The target is a peptidylprolyl isomerase from Lysinibacillus, or possibly one domain of it: MKKLLFFMFFTVFLFTACHSSTLSITEIEVVPDKVQKAMDEKSTLQLLNVVDQDVSYIVFRSKGTVTVDLETQNNTITIKLDVTNEQDNAIKQHVYKLTLEPHHDTIDIQINGKSTSIDLVTGI

The starting binder is a nanobody: QVQLQESGGGLVQAGGSLRLSCAASGRTRSIKVMGWFRQAPGKEREFVAAVRKRSGSTYYADSVKGRFTISRDNAKNTVFLQMNSLKPEDTAVYYCAGTIFGVSLTNERNWAYWGKGTQVTVSS

The predicted pose of the binder on its target:
């Protein structure tokens, strides 16, 4: 009885954990077709929200080298984009996959420490 | 896969009241902020009001403060706009809108999902 009950609780925990999303951000090279088709080429910074998923994409176009970091406080996500080596004249497209937790409802995107307006938010 | 359906529009005399409803259906899990925009003939679409689903925080355009009240029913994924002391200049198509993050709320380009609109006409 107790051994079977312990096994049942362990099994339920594993299934519940498999359905939970964890906050993360990752640069991707292969862009999903839905995202590619919805990109606005004139936007410097676009946020694309995927319906019925805790996933958004951030498209950022910039010269130089870009690194990304992620911080949270309460319900706010802060995306930190650090741009260096801007002497390269080529504008490069960076696509980030952002996996969200359900309680996040506010985003602050910073470029080199400065909060930056999002040019376009798109639902896909 | 996300549908926003407005209702409650119509013809009302100046000084009267009207209550708009917007029901969100389909895959609405990612919608964290809901609100209203309006577009009068020959004018650009403008922000009216918004409410955050989790906190209930509300936001209003200056032109409607004190006259309009936005509210929510999270169990039904519905938001309401109670419009009191209506003026002829409130005549417009009213659009329900939703977005994943409460960024630049007055900027329509930061709202991912839109209803088809409902006509409100205020006669003198």
């Amino acid at each position: 009885m107790k051994k079977l009950l312990f096994f049942m609780f362990f099994t339920v925990f594993l299934f519940t954990a498999c359905h939970s999303s964890t906050l993360s951000i990752t640069e991707i090279e292969v862009v999903p077709d839905k995202v590619q088709k919805a990109m606005d080429e004139k936007s410097t910074l676009q946020l694309l929200n995927v319906v019925d998923q805790d996933v958004s994409y951030i498209v950022f176009r910039s010269k130089g080298t870009v690194t990304v970091d992620l911080e949270t406080q309460n319900n706010t996500i802060t995306i930190k984009l650090d741009v260096t080596n801007e002497q390269d004249n080529a504008i490069k497209q960076h696509v980030y996959k952002l996996t969200l937790e359900p309680h996040h409802d506010t985003i602050d995107i910073q470029i080199n420490g400065k909060s930056t307006s999002i040019d376009l938010v798109t639902g896909i | 896969q996300v549908q926003l359906q407005e209702s409650g529009g119509g013809l009302v005399q100046a000084g009267g009241s009207l209550r708009l409803s917007c029901a969100a259906s389909g895959r609405t899990r990612s919608i964290k902020v809901m609100g209203w925009f309006r577009q009068a003939p020959g004018k650009e679409r403008e922000f009216v009001a918004a409410v955050r689903k989790r906190s209930g925080s509300t936001y209003y355009a200056d032109s409607v403060k004190g006259r309009f009240t936005i509210s929510r029913d999270n169990a039904k994924n519905t938001v309401f706009l109670q419009m009191n002391s209506l003026k002829p200049e409130d005549t417009a198509v009213y659009y329900c809108a939703g977005t994943i993050f409460g960024v630049s709320l007055t900027n329509e380009r930061n709202w991912a999902y839109w209803g088809k609109g409902t006509q409100v006409t205020v006669s003198s």

The site combines a hydrophobic patch on the target's strands (Leu47, Ile77, Ile107) with acidic loops carrying Asp52, Asp54 and Asp105. The nanobody's CDR3 loop sets Phe101 on that patch and reaches across to target Val121, while CDR1 and CDR2 meet the acidic loops. Residues are numbered sequentially along each chain, with no antibody numbering scheme. Every structure here, and every gain or loss in binding, is computed rather than measured.

Does the S30G/K32R/R52K variant bind the target less well than the starting design? No, it is predicted to bind better, and it becomes the best design so far. In CDR1, Gly30 hydrogen-bonds through its backbone to target Asn49 and Val51, where serine reached only Asn49. Arg32 adds a salt bridge to target Asp54 and bonds to the backbone of Glu101 and His104 as well as Pro102, as suits arginine's broad, donor-rich tip. In CDR2, Lys52 gains a salt bridge to target Asp105. Any of these may contribute.

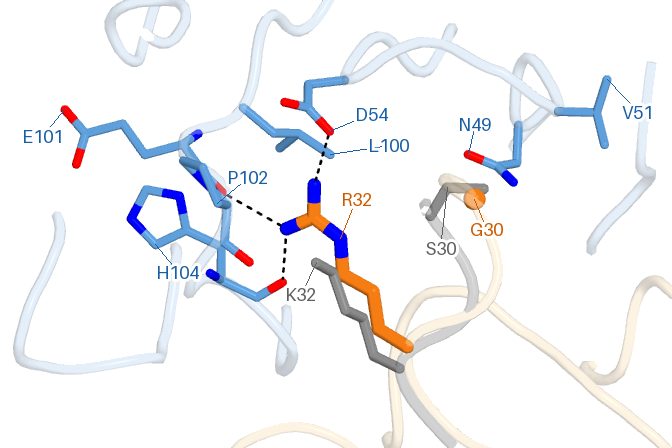
K32R and S30G near target Asn49, Val51, Asp54 and Pro102, with old side chains gray, new ones orange and target residues blue. Each close-up shows one of several predicted models, with close polar atoms joined by dashes; a bond that most other predictions lack is treated as absent in the text.

Would ordering R32M/R54Y give me a better binder than I have now? No, a far worse one is predicted. Met32 rests against target Asp105 but cannot make arginine's salt bridge or hydrogen bonds, and binder Lys52 loses its salt bridge too. Tyr54 in CDR2 spreads along the target loop from Pro102 to Asp105, apparently without making up the difference.

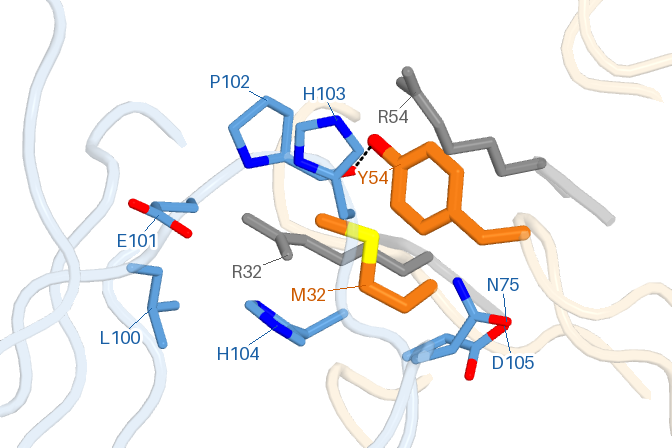
R32M and R54Y beside the target loop from Leu100 to Asp105.

Would G30I/A112M be a stronger or a weaker candidate? Much weaker, the prediction suggests. Ile30 touches target Asp52 in place of glycine's backbone bonds to Asn49 and Val51. In CDR3, Ala112 hardly met the target, whereas Met112 presses on its Asn49 and Val51. The whole binder shifts, perhaps to accommodate the added bulk, and salt bridges to target Asp52 and Asp105 break.

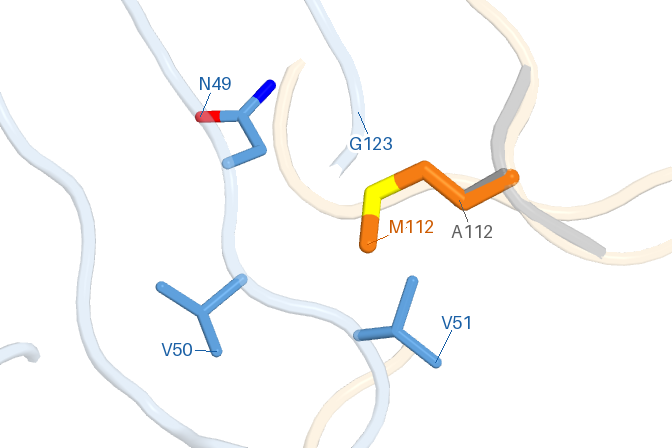
A112M near target Asn49 and Val51, with the old binder laid onto the new pose.

Would you keep R54N/T99Y or drop it? Drop it; predicted binding suffers badly. Asn54 only grazes target His103, which the longer arginine lay against. Tyr99 in CDR3 gains a hydrogen bond to the backbone of target Asp105, but binder Arg32 loses contacts with target Leu100, Glu101 and Pro102. A looser hold on that loop may outweigh the new bonds.

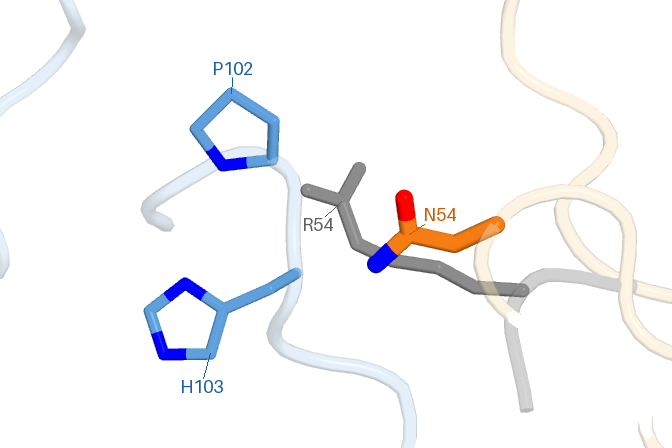
R54N beside target Pro102 and His103.

Does I100S/N110K bind less well than the best design so far? Yes, far less well in the model. Both changes are in CDR3 and both add hydrogen bonds, Ser100 to target Asn49 and Lys110 to target Ser117. However, serine gives up isoleucine's contact with target Leu100, and binder Arg32 no longer packs against target Pro102. The new polar bonds may be poor payment for that packing, since they must compete with water.

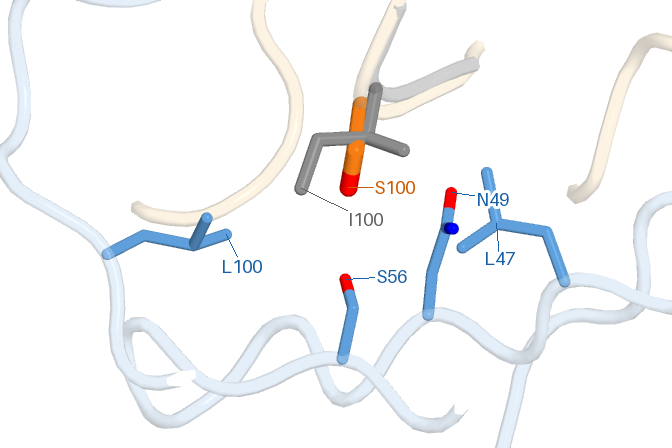
I100S among target Leu47, Asn49, Ser56 and Leu100.

Would ordering K52R/N110V get me a better binder? Yes, a better one is predicted, and both changes carry forward. The restored Arg52 keeps lysine's links to target Asp105 and Thr106 and adds a bond to the Asp105 backbone. Val110 gives up a hydrogen bond to target Ile118 but stays against Val121, a natural partner for a small hydrophobic side chain. The variant does not separate the two effects.

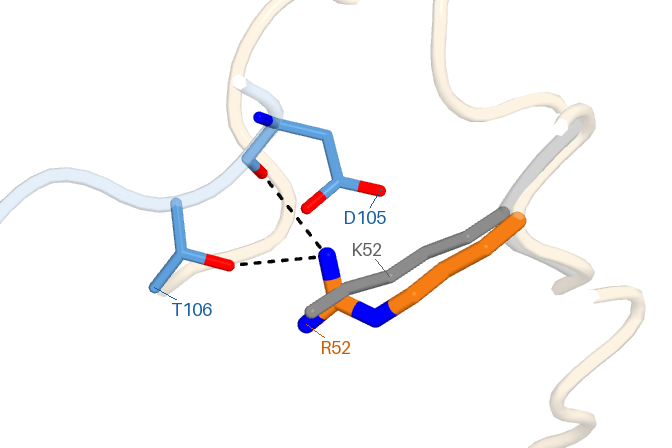
K52R beside target Asp105 and Thr106.

Is R32K/I100V/V110H a stronger or a weaker candidate? Far weaker, going by the computation. Lys32 keeps the hydrogen bonds to the target backbone but misses the salt bridge with Asp54, and the shorter Val100 no longer reaches target Leu100. His110 gains contact with target Ile118, while binder Gly30 loses its bond to target Asn49. Even conservative swaps may be costly where reach matters.

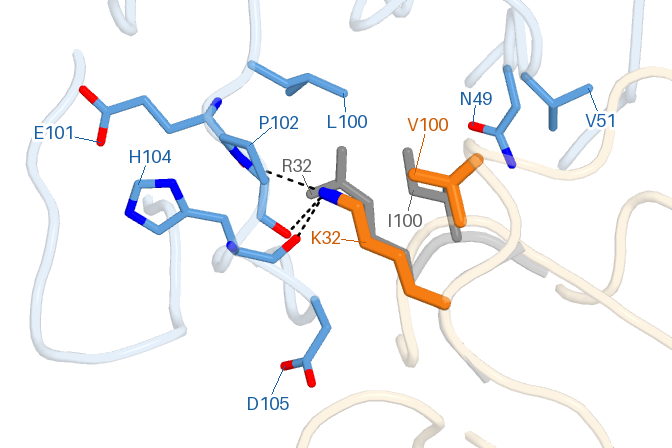
R32K and I100V near target Asn49, Leu100, Pro102 and Asp105.

Should G30W/R109L/Y113R be kept or dropped? Dropped; modelled binding falls sharply, and the binder sits differently. Trp30 contacts target Val51 and Asp52 but lacks glycine's backbone bonds. In CDR3, Leu109 loses arginine's salt bridge to target Asp40, and its backbone pairs with target Gly123 instead of Val121. Arg113 trades tyrosine's hydrogen bonds to target Asn49 for a salt bridge with Asp52, and comes near the like charge of target Lys34.

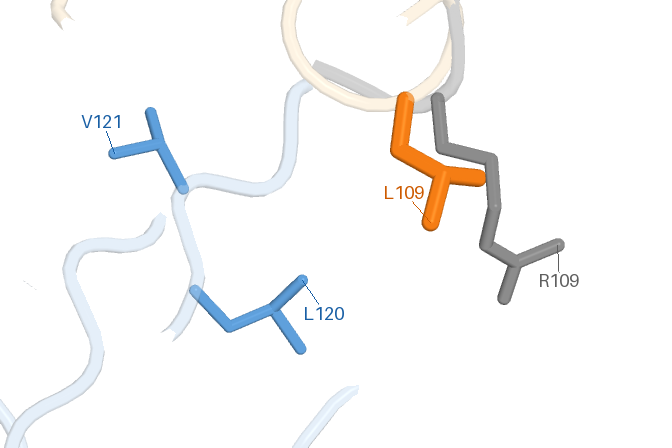
R109L near target Leu120 and Val121, with the old binder laid onto the new pose.

Does G30S/R32K bind less well than the best design so far? Yes, it is expected to bind much less well. With these starting residues back, Ser30 bonds to target Asn49 but not Val51, and Lys32 lacks the links to target Asp54, Glu101 and His104. Since nothing else is changed, Gly30 and Arg32 evidently matter as a pair, though their separate shares are unknown.

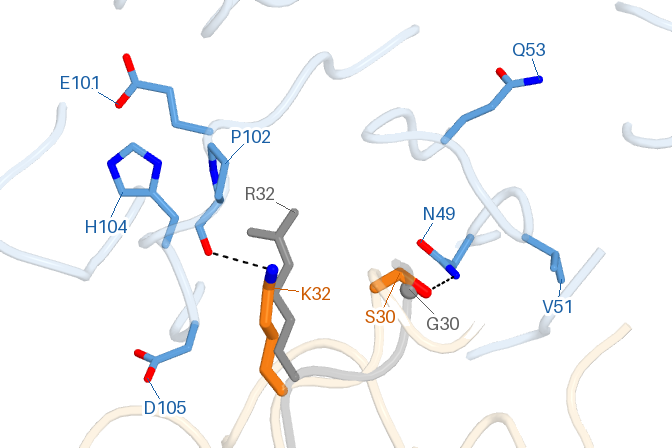
R32K and G30S near target Asn49, Val51, Pro102 and Asp105.

If I ordered R32H/V33A/R54Q, would I have a better binder? No, a much worse one, by prediction. His32 touches only Asp105 on the target, probably being too short and too weakly charged to stand in for arginine, and binder Arg52 loses its salt bridge. Gln54 still lies against target His103. Binder Val33 was scarcely in contact, so any effect of Ala33 is likely indirect.

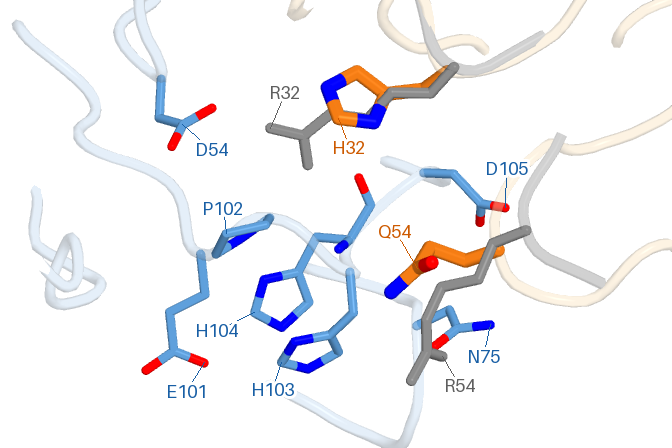
R32H and R54Q with target Asp54 and the loop from Glu101 to Asp105.

Would R29E/G102Y make a stronger or a weaker candidate? Stronger, it seems from the model, and it becomes the best design so far. The contacts do not readily explain why. Glu29 in CDR1 loses the salt bridge to target Asp54 while keeping its backbone bond to Val51, and Tyr102 in CDR3 makes the same backbone bond to target Asp105 that glycine did. The benefit may lie elsewhere, as binder Ile31 now touches target Val51 and binder Tyr113 gains contacts with target Asn49 and Val51.

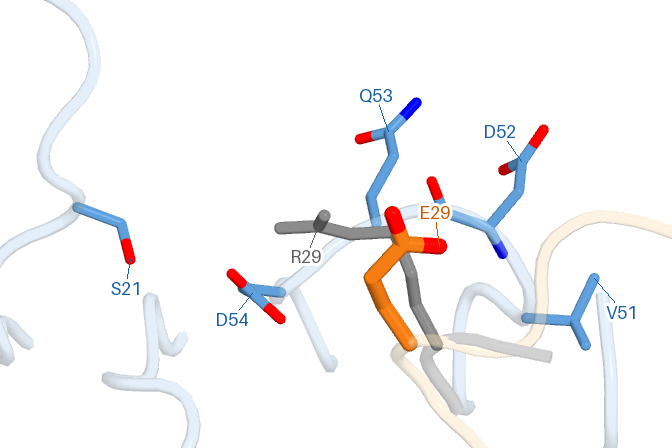
R29E beside target Val51, Asp52, Gln53 and Asp54.

Would you keep F101R/W111F? No, drop it; predicted binding suffers greatly, and the binder cannot be placed on the target with confidence. Phe101 had nestled among target Leu47, Ile77, Leu100 and Ile107, whereas Trp111, also in CDR3, only brushed target Val121. Putting a charge into that hydrophobic patch is the likely problem, although the tryptophan could also support the loop's shape.

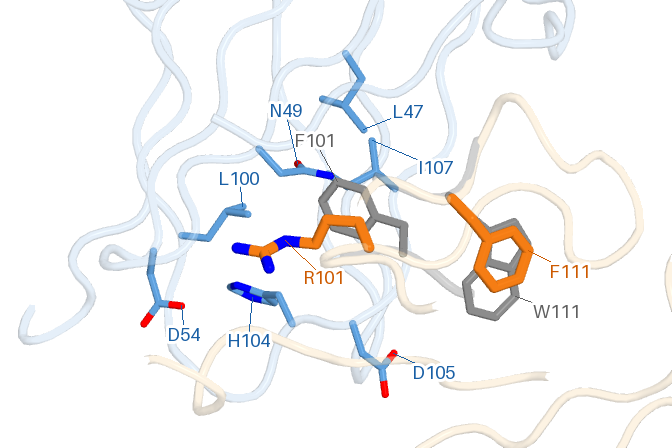
F101R and W111F, shown with target Leu47, Leu100 and Ile107.

Does F101L/Y102I/R109N bind less well than the best design so far? Yes, less well, as computed. Leu101 still covers much of the hydrophobic patch but falls short of target Ile77, while Ile102 adds a backbone bond to target Ile107. Asn109 keeps the backbone pairing with target Val121 but loses Asp40, Asp119 and Leu120. CDR1 also sheds backbone bonds, so the cost may be spread across the interface.

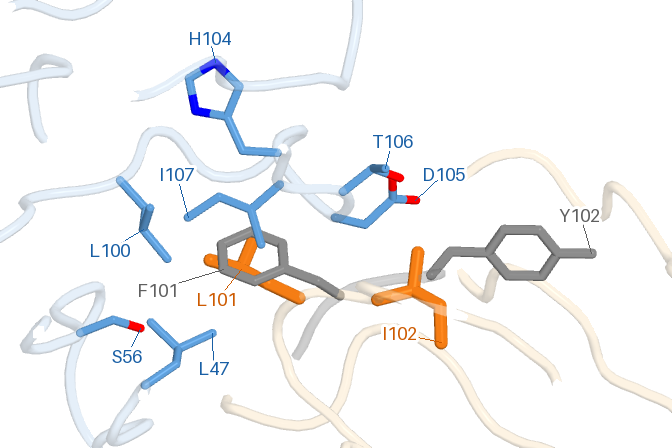
F101L and Y102I near target Leu47, Leu100, Thr106 and Ile107.

Would ordering R27D/G30I/F101V improve on the binder I have? No, the prediction is far worse, with no reliable bound arrangement to inspect. The old contacts suggest reasons. Asp27 puts a negative charge in CDR1 where arginine lay against target Asp52, Ile30 adds bulk where the backbone approached target Asn49 and Val51, and Val101 is probably too small to cover the hydrophobic patch.

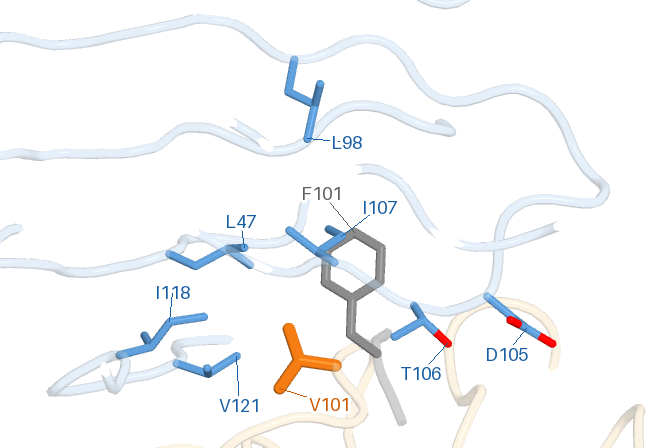
F101V, shown with target Leu47, Leu98 and Ile107.

Is R27M/G30T/R109F a stronger or a weaker candidate? Much weaker, it appears from the prediction, which again settles on no trustworthy placement. The variant removes the binder's arginines beside target Asp52 and Asp40 and puts a branched side chain in place of Gly30. Lost charge pairing and crowding are both plausible causes.

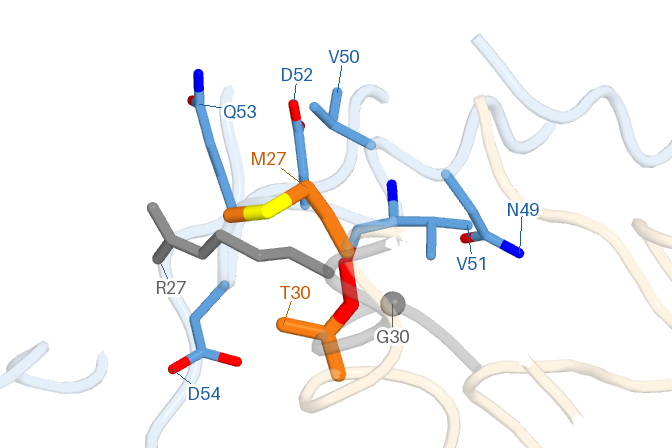
G30T and R27M, shown with the target stretch from Asn49 to Asp54.

The best design overall is the starting nanobody with R29E/S30G/K32R/G102Y/N110V: QVQLQESGGGLVQAGGSLRLSCAASGRTEGIRVMGWFRQAPGKEREFVAAVRKRSGSTYYADSVKGRFTISRDNAKNTVFLQMNSLKPEDTAVYYCAGTIFYVSLTNERVWAYWGKGTQVTVSS

It is predicted to bind far better than the start, and its interface is modelled with confidence. Binder position 52 ends as it began, as arginine.

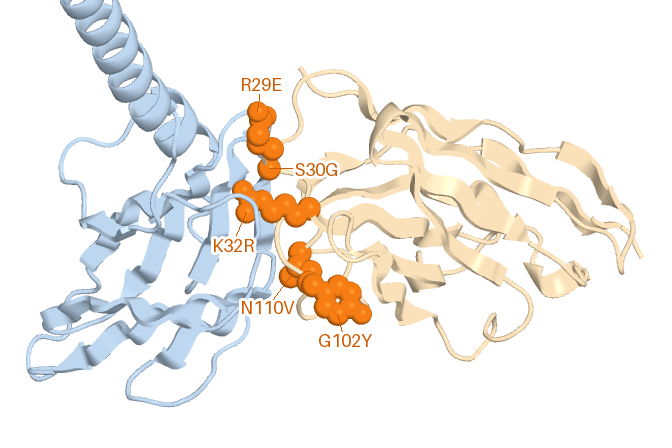
The final complex, with the target pale blue, the binder pale orange and the side chains that differ from the start as orange spheres.

For this target, the predictions favor a hydrophobic center held by polar contacts on either side. At the center, they prefer binder Phe101 on target Leu47, Ile77, Leu100 and Ile107, with binder Ile100 alongside. In CDR1 they favor Gly30, whose backbone bonds to target Asn49 and Val51, together with Arg32, which links target Asp54 to the backbone around Pro102. The best design also retains Arg52 against target Asp105, Arg109 against target Asp40 and the Val121 strand, and Tyr113 against target Asn49 and Val51. Binder Glu29, Tyr102 and Val110 belong to improved variants, though none is tested alone.

The predictions disfavor variants that put a side chain at binder position 30, replace arginine at 32 or 109, or make 100 or 101 smaller or more polar, with the caution that these changes always come with others. Many losing variants gain new contacts, so an extra hydrogen bond seems a poor reason to disturb these positions.